# A nanobody against a metal ABC transporter ATPase

A histidine near the N-terminus of the target sits on a β-strand, next to a helical face that mixes nonpolar residues with glutamates. This strand and helix form the site under study on the metal ABC transporter ATPase of Paraburkholderia phenazinium, and the sequence used may cover just one domain of the protein. The binder is a 119-residue nanobody (VHH). All structures and effects on binding are computed, and none has been checked by experiment.

Target sequence: MGIHMQITYVGFAGSAQIESAAAVQFVRLERFGHAIAGCHLAIEALRERPALLARVSAASADAIGGMFGPRLLFDARLDLIARDGDLVPVEHCMHADPNVAVRTAFDKAERQLECGAVGARH

Starting nanobody: QVKLQESGGGLVQPGGSLRLSCASSVPISSFNTMGWYRQAPGKQRELVAGITSGGITKYADSVKGRFTISRDDAKNTVFLQMNSLTTEDTAVYYCNAIRKRGHIVDLYWGQGTQVTVSS

The two are predicted to dock like this:
Amino acid sequence: MGIHMQITYVGFAGSAQIESAAAVQFVRLERFGHAIAGCHLAIEALRERPALLARVSAASADAIGGMFGPRLLFDARLDLIARDGDLVPVEHCMHADPNVAVRTAFDKAERQLECGAVGARH
Amino acid sequence: QVKLQESGGGLVQPGGSLRLSCASSVPISSFNTMGWYRQAPGKQRELVAGITSGGITKYADSVKGRFTISRDDAKNTVFLQMNSLTTEDTAVYYCNAIRKRGHIVDLYWGQGTQVTVSS
């Protein structure tokens, strides 16, 4: 039984790279097709500006990227679509790398489904 | 409801050939891109080949010159011709389709067909 993902971009045009990463992550939910019909992934680009008088050089991974300008953050919001039609939100996550934000959202979704947070209710 | 169904997988010896088919329940002209991915045990699913509605193709470096993607809009089917197969090509092969409408992207997977290359 197949499932379907819809992606919505907010504040930017999206990219094939993000879509490819999301497609791979979506594979993890296929085994839960008995409980869900699909998911909706909203990805929003946000600008974050650190306090400017100070010490932005504390970047752990890339000192040049962390020192000089506003950072883009990507907020990945994932809603699971239950077979009964209910939307079940997953805790969203933000990261400077959109692939990490998407992966983390799917990590949380998979854990939530393994714990039985979506499915038959009564 | 969009359904994608793969077929044509099987067991083949190294150096052999297989042709995979992906039949769509809707006209494939409605998709911006269709393609093939594969997933070996314990590995992430990876792109193998893609084709746009306009016929533009793309291939993973590991399959260039050996694999050919094609489409037949009248049959609502996308094909993957796989030649010169090696044991490294052993995987489940999945059909994928993408439809874009503005800021909204719909993504569909097939259920997969097993390809095993073994002597």

Numbering runs sequentially along each chain and follows no antibody scheme.

In the starting model, the binder's CDR3 loop lies along the target strand. Binder His103, Val105 and Leu107 form backbone hydrogen bonds with target Tyr9, Ile7 and Met5, respectively, while binder Ile104, Asp106 and Tyr108 lie around target His4 and Gln6. On the helix, target Glu19 and Glu30 form salt bridges with binder Lys100 and Arg45, and target Ala23, Phe26 and Val27 meet the binder's framework residue Trp109.

Each step makes one mutation in the reference, meaning the best design so far.

## Step 1: Val105→Phe

Mutant Val105→Phe; predicted target binding is greatly diminished. In the reference, this CDR3 valine pairs its backbone with target Ile7 and rests against target Glu19. The mutant cannot be placed reliably on the target, so no new contacts are available to explain the loss. The starting design remains the reference.

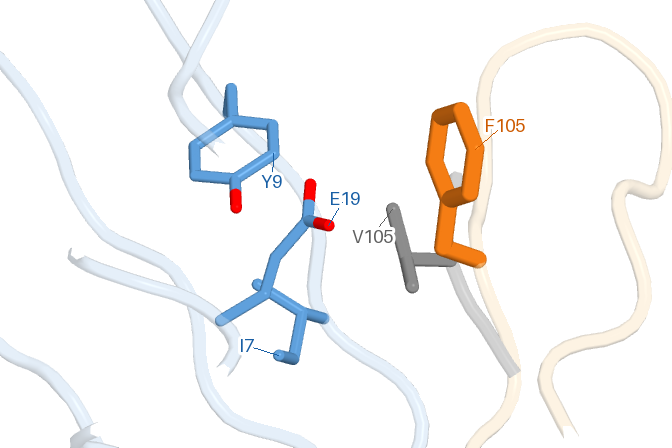
Val105→Phe laid onto the earlier design's pose, with the old side chain in gray, the new one in orange, and target Ile7, Tyr9 and Glu19 in blue. Dashes in these pictures mark polar contacts in a single prediction; some don't hold up in repeat predictions, and the text doesn't count them.

## Step 2: His103→Trp

His103→Trp likely disfavors complex formation. His103 sits at one end of the paired stretch of CDR3, hydrogen-bonded backbone to backbone with target Tyr9. Tryptophan offers the same backbone groups, yet the model finds no dependable binding mode. The larger ring system may be hard to fit here, and His103 stays.

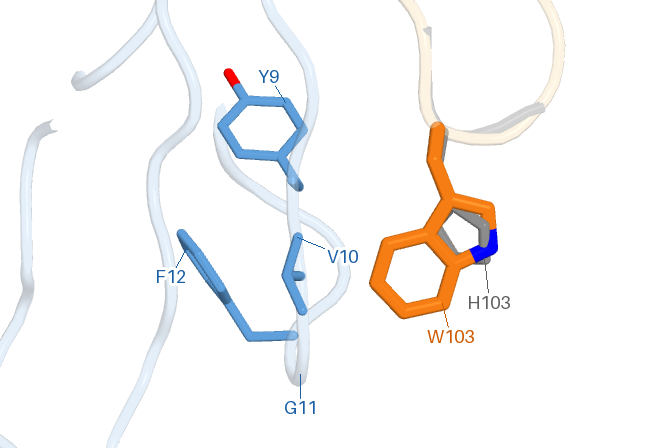
His103→Trp beside target Tyr9, Val10, Gly11 and Phe12.

## Step 3: Tyr108→Trp

Note: Tyr108→Trp is expected to strengthen the complex with the target. At the end of CDR3, tyrosine lies against target His4, and tryptophan keeps that same partner. The gain plausibly comes from a better version of an existing contact, since an indole presents a broader flat surface to the histidine. The Trp108 design becomes the reference.

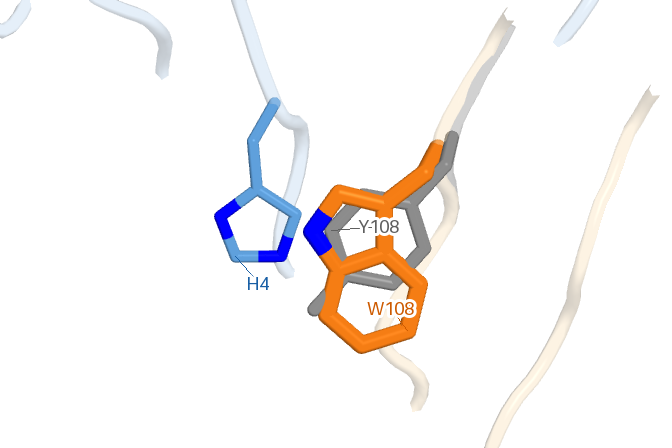
Tyr108→Trp next to target His4.

## Step 4: Asp106→Glu

After Asp106→Glu, the binder is predicted to show a large loss in affinity relative to the reference. Asp106, in CDR3, hydrogen-bonds to target His4 and Gln6 and also packs against His4. Glutamate loses those bonds and only leans on Gln6. The charge is unchanged, so the extra methylene probably carries the carboxylate out of bonding position. Asp106 is kept.

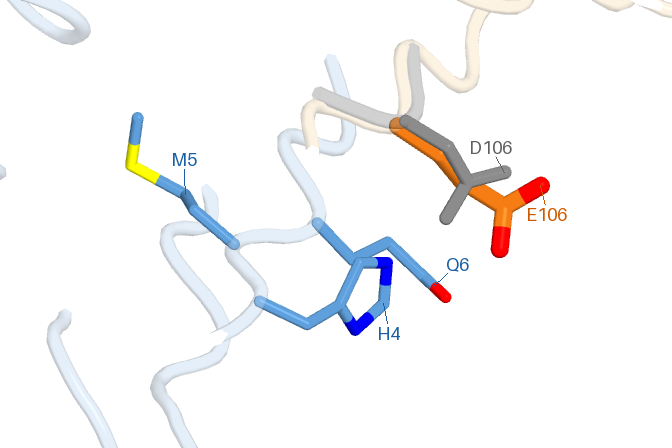
Asp106→Glu with target His4, Met5 and Gln6.

## Step 5: Lys100→Leu

For the binder carrying Lys100→Leu, the modeled association with the target is strongly disfavored relative to the reference. The CDR3 lysine forms a salt bridge with target Glu19. Leucine is shorter and uncharged, and its mutant has no trustworthy placement. Loss of the charge pair is the likely cause, and Lys100 stays.

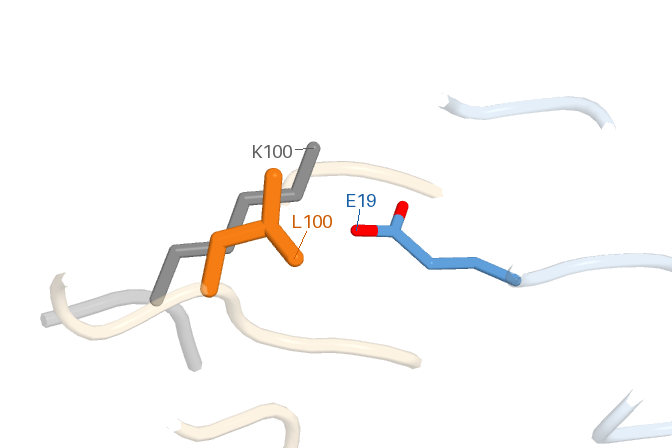
Lys100→Leu near target Glu19.

## Step 6: Trp108→Arg

Mutant Trp108→Arg; computed target binding is sharply diminished. The indole that covers target His4 gives way to a flexible, positively charged side chain, and the docking becomes uncertain. Both tyrosine and tryptophan support a complex here, which suggests that the histidine is better served by an aromatic neighbor. The reference keeps Trp108.

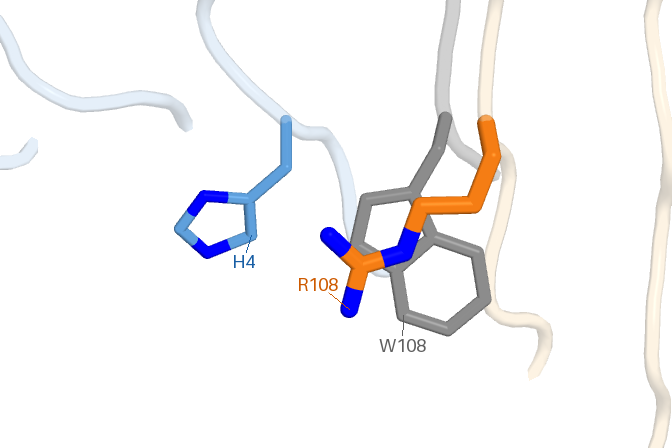
Trp108→Arg beside target His4.

## Step 7: Asp106→Trp

Asp106→Trp likely disfavors complex formation by a wide margin. A bulky indole replaces the small carboxylate that bonds to target His4 and Gln6, and no convincing complex emerges. Tryptophan presumably cannot reproduce those short polar contacts, however well it suits the same histidine from binder position 108. The mutation is dropped.

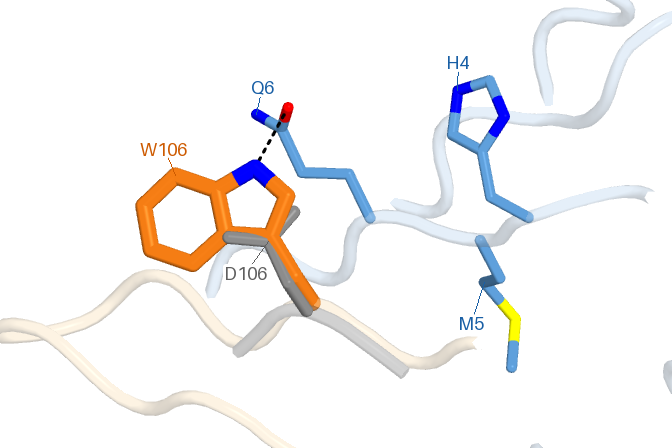
Asp106→Trp alongside target His4, Met5 and Gln6.

## Step 8: Asp106→Gly

Note: Asp106→Gly is expected to weaken the complex with the target severely. With the side chain gone, the hydrogen bonds to target His4 and Gln6 disappear, leaving only a glancing contact with target Met5. Glycine cannot crowd the site, so the loss points to the missing bonds, perhaps compounded by a looser backbone. Asp106 remains.

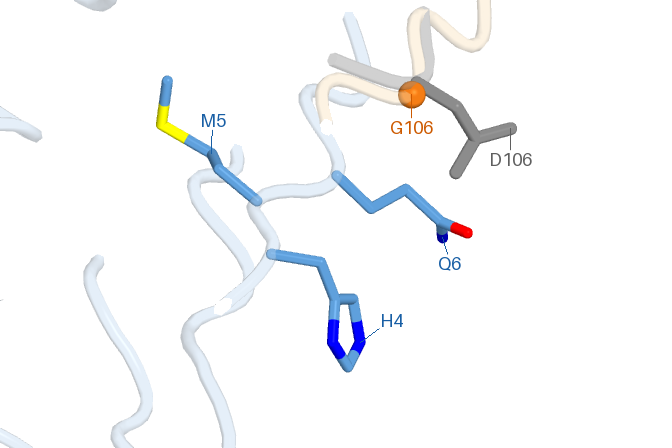
Asp106→Gly with target His4, Met5 and Gln6.

## Step 9: Lys100→Tyr

After Lys100→Tyr, the binder is expected to show much lower affinity than the reference. Tyrosine still reaches target Glu19, lying against it and forming a hydrogen bond, but the salt bridge is gone. Taken with the leucine result, this suggests that the positive charge matters and that neutral contact with the glutamate is insufficient. Lys100 is retained.

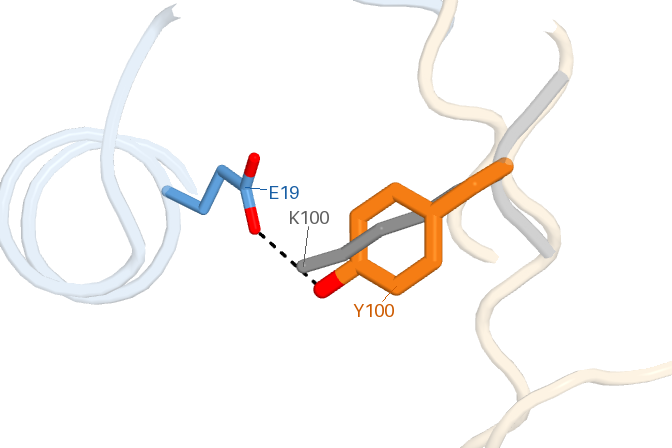
Lys100→Tyr next to target Glu19.

## Step 10: Asp106→Leu

For the binder carrying Asp106→Leu, the computed association with the target is heavily disfavored relative to the reference. Leucine branches much as aspartate does, but its side chain cannot hydrogen-bond to target His4 or Gln6. The model settles on no reliable arrangement, consistent with a need for polar groups as well as shape. The reference is unchanged.

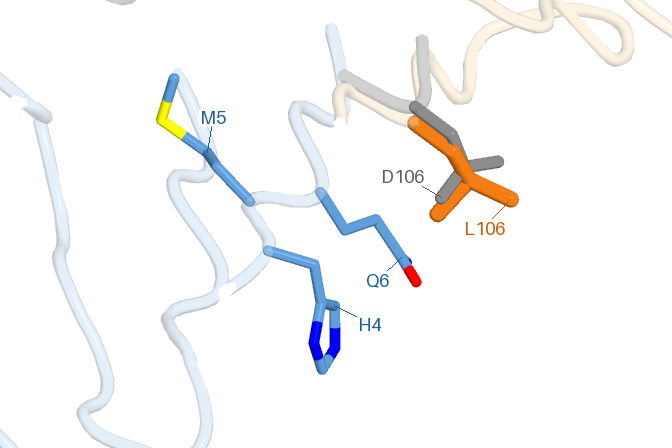
Asp106→Leu beside target His4, Met5 and Gln6.

## Step 11: Val105→Leu

Mutant Val105→Leu; modeled target binding is greatly diminished. Leucine preserves the backbone bond to target Ile7 and the contact with target Glu19, and it even adds packing against Ile7. These contacts do not account for the loss. Leucine's lower preference for β-strands might contribute, but that is conjecture. Val105 stays in the reference.

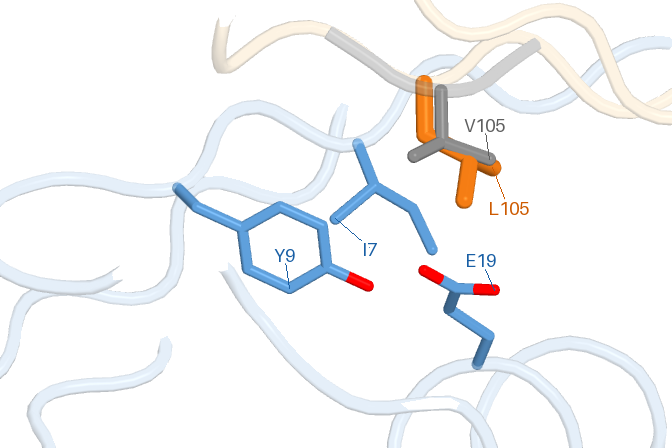
Val105→Leu among target Ile7, Tyr9 and Glu19.

## Step 12: His103→Ile

His103→Ile likely leaves complex formation essentially unaffected. The backbone hydrogen bond with target Tyr9 survives, and isoleucine adds packing against that tyrosine without a clear benefit. The position seems to work mainly through its backbone, although the tryptophan result shows that its tolerance has limits. With no gain, the reference keeps His103.

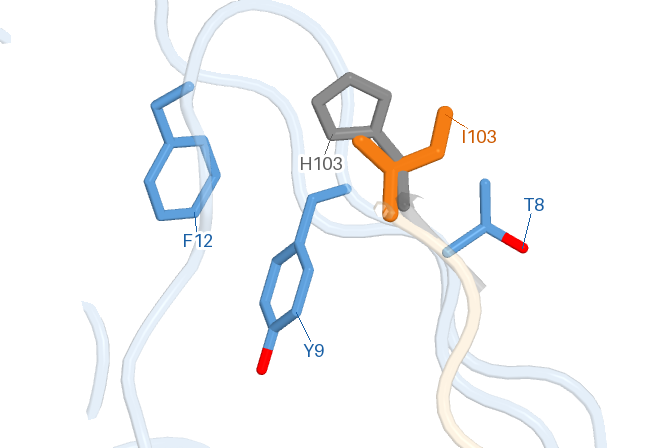
His103→Ile near target Thr8, Tyr9 and Phe12.

## Step 13: Val105→Phe

Note: Val105→Phe is expected to strengthen the complex with the target greatly. Phenylalanine retains valine's backbone bond to target Ile7 and its contact with target Glu19, and it also packs against Ile7. Farther along the binder, framework Gln111 gains a hydrogen bond to the backbone of target Met1.

The flat ring may fit well between strand and helix, although touching Ile7 cannot be the whole explanation, because leucine does that too. The same mutation fares very poorly in step 1, where the only other difference is tyrosine at binder position 108. Its predicted benefit therefore depends on the Trp108 background, for reasons the contacts do not reveal. The design with Phe105 and Trp108 becomes the reference.

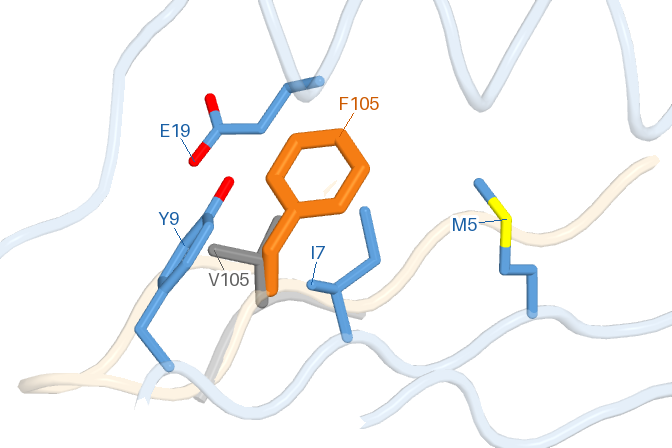
Val105→Phe with target Met5, Ile7, Tyr9 and Glu19.

## Step 14: Trp108→Ser

After Trp108→Ser, the binder is predicted to show a steep loss in affinity relative to the reference. Where tryptophan rests on target His4, the small serine finds no lasting partner, and the nanobody docks differently. The aromatic contact appears to help hold the whole binder in position. Trp108 is kept.

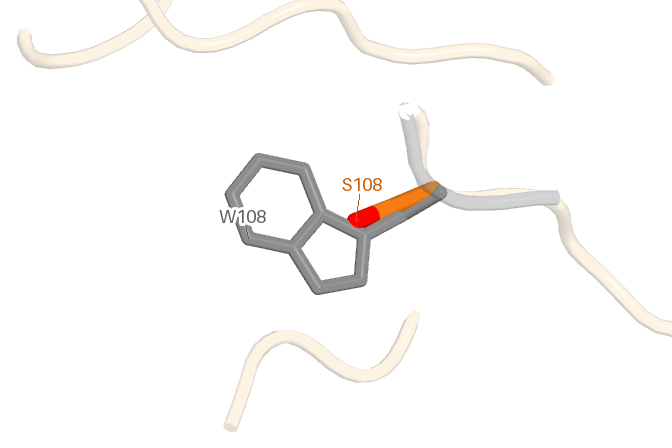
Trp108→Ser, with the old binder laid onto the new pose and no target residue close enough to be drawn.

## Step 15: Phe105→Tyr

For the binder carrying Phe105→Tyr, the predicted association with the target is strongly disfavored relative to the reference. The backbone bond to target Ile7 and the contact with target Glu19 persist, but packing shifts from Ile7 to target Tyr9. The added hydroxyl may be difficult to accommodate, pushing the ring out of its favorable position. Phe105 stays.

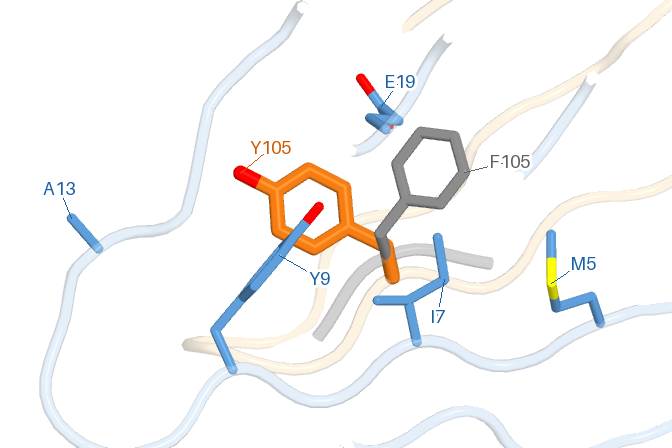
Phe105→Tyr among target Met5, Ile7, Tyr9, Ala13 and Glu19.

## Step 16: Leu107→Pro

Mutant Leu107→Pro; expected target binding is severely diminished. This CDR3 leucine pairs its backbone with target Met5 and packs against both Met5 on the strand and Ala23 on the helix. The mutant yields no credible complex. Proline lacks an amide hydrogen and fits β-strands poorly, so it probably disrupts both pairing and packing. Leu107 is retained.

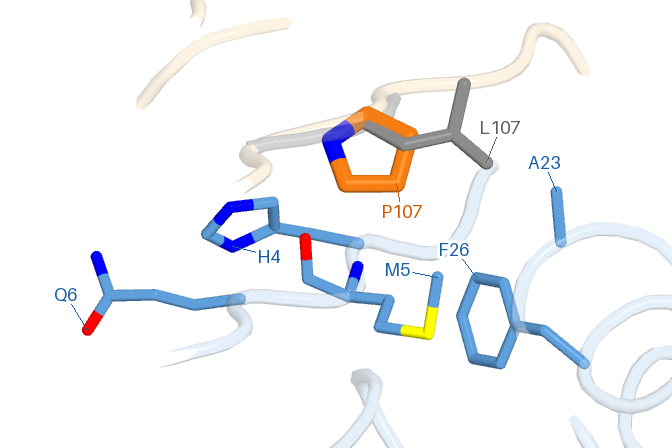
Leu107→Pro laid onto the earlier design's pose, with target His4, Met5, Gln6, Ala23 and Phe26.

## Step 17: Leu107→Asn

Leu107→Asn likely disfavors complex formation to a large degree. Unlike proline, asparagine could still make the backbone bond to target Met5, yet the binder's placement is again uncertain. A polar amide is presumably a poor match for target Met5 and Ala23, implying that leucine's nonpolar side chain matters in itself. The mutation is not carried forward.

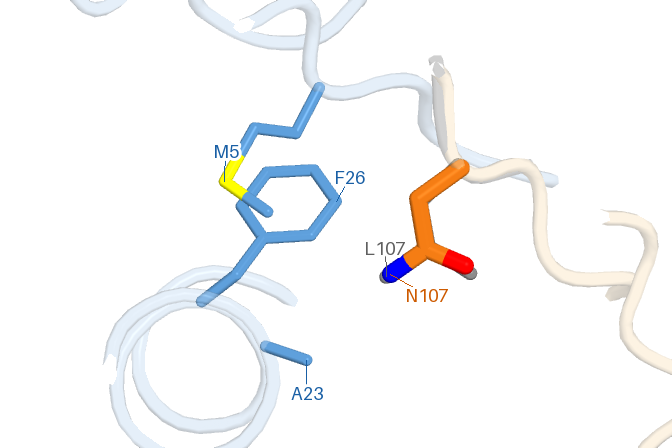
Leu107→Asn laid onto the earlier design's pose, with target Met5, Ala23 and Phe26.

## Step 18: Asp106→Thr

Note: Asp106→Thr is expected to weaken the complex with the target greatly. In this reference, aspartate both hydrogen-bonds to and packs against target His4 and Gln6. Threonine keeps only the packing with Gln6, and the neighboring binder Leu107 loses its packing with target Met5 and Ala23. The aspartate's bonds may thus help seat the adjacent residue as well. Asp106 stays.

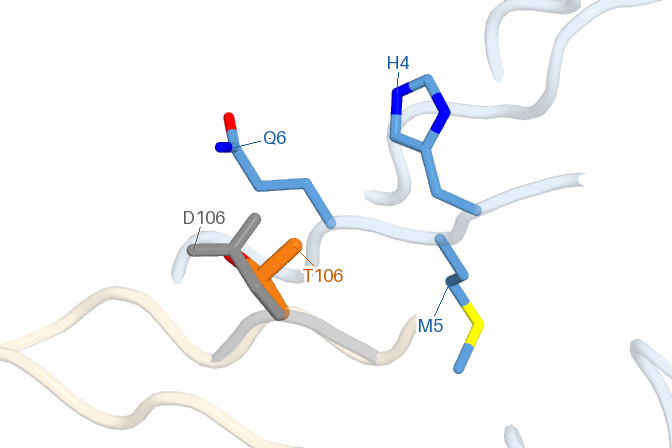
Asp106→Thr beside target His4, Met5 and Gln6.

## The final design

The best design overall is the reference from step 13, which carries Tyr108→Trp and Val105→Phe.

Final nanobody: QVKLQESGGGLVQPGGSLRLSCASSVPISSFNTMGWYRQAPGKQRELVAGITSGGITKYADSVKGRFTISRDDAKNTVFLQMNSLTTEDTAVYYCNAIRKRGHIFDLWWGQGTQVTVSS

It is predicted to bind far better than the starting nanobody, and its interface is modeled with confidence. The original backbone pairing and both salt bridges remain. The interface also extends toward the target's N-terminus, where binder Trp109 pairs its backbone with target Ile3 and binder Gln111 bonds to and rests against target Met1.

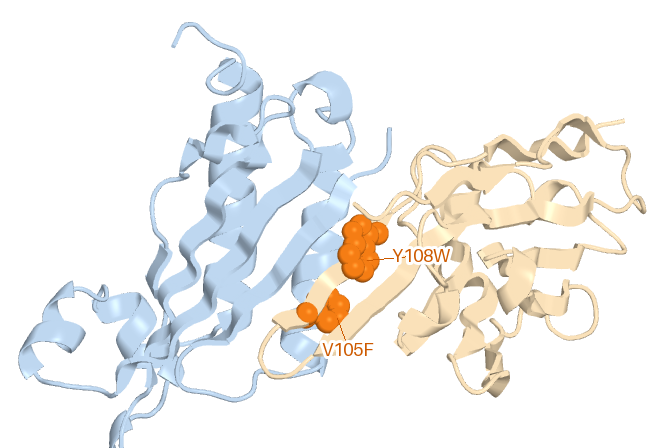
The whole final complex, with the target in pale blue, the binder in pale orange, and the side chains of binder Phe105 and Trp108 as orange spheres.

## What this target wants from a binder

The predictions favor a binder that lays an extended strand along target Ile3, Met5, Ile7 and Tyr9 and reaches from there to the helix. Nonpolar side chains make that link: phenylalanine at binder position 105 against target Ile7 and Glu19, and leucine at 107 against target Met5 and Ala23. Phenylalanine is favored with Trp108 present and disfavored with Tyr108, so the two positions are best judged together.

Around target His4, the models prefer a broad aromatic ring at binder position 108 and aspartate at 106, whose short side chain also bonds to target Gln6. They favor a positive charge at binder position 100, opposite target Glu19. The framework contributes Arg45 against target Val27 and Glu30, and Trp109 against target Ile3, Phe26 and Val27, although neither position is varied here.

The changes to avoid, by these predictions, are replacing Asp106 even with glutamate, neutralizing position 100, placing leucine or tyrosine at 105, placing proline or a polar amide at 107, and giving up the aromatic ring at 108. Position 103 allows some freedom, with histidine and isoleucine about equal and tryptophan disfavored.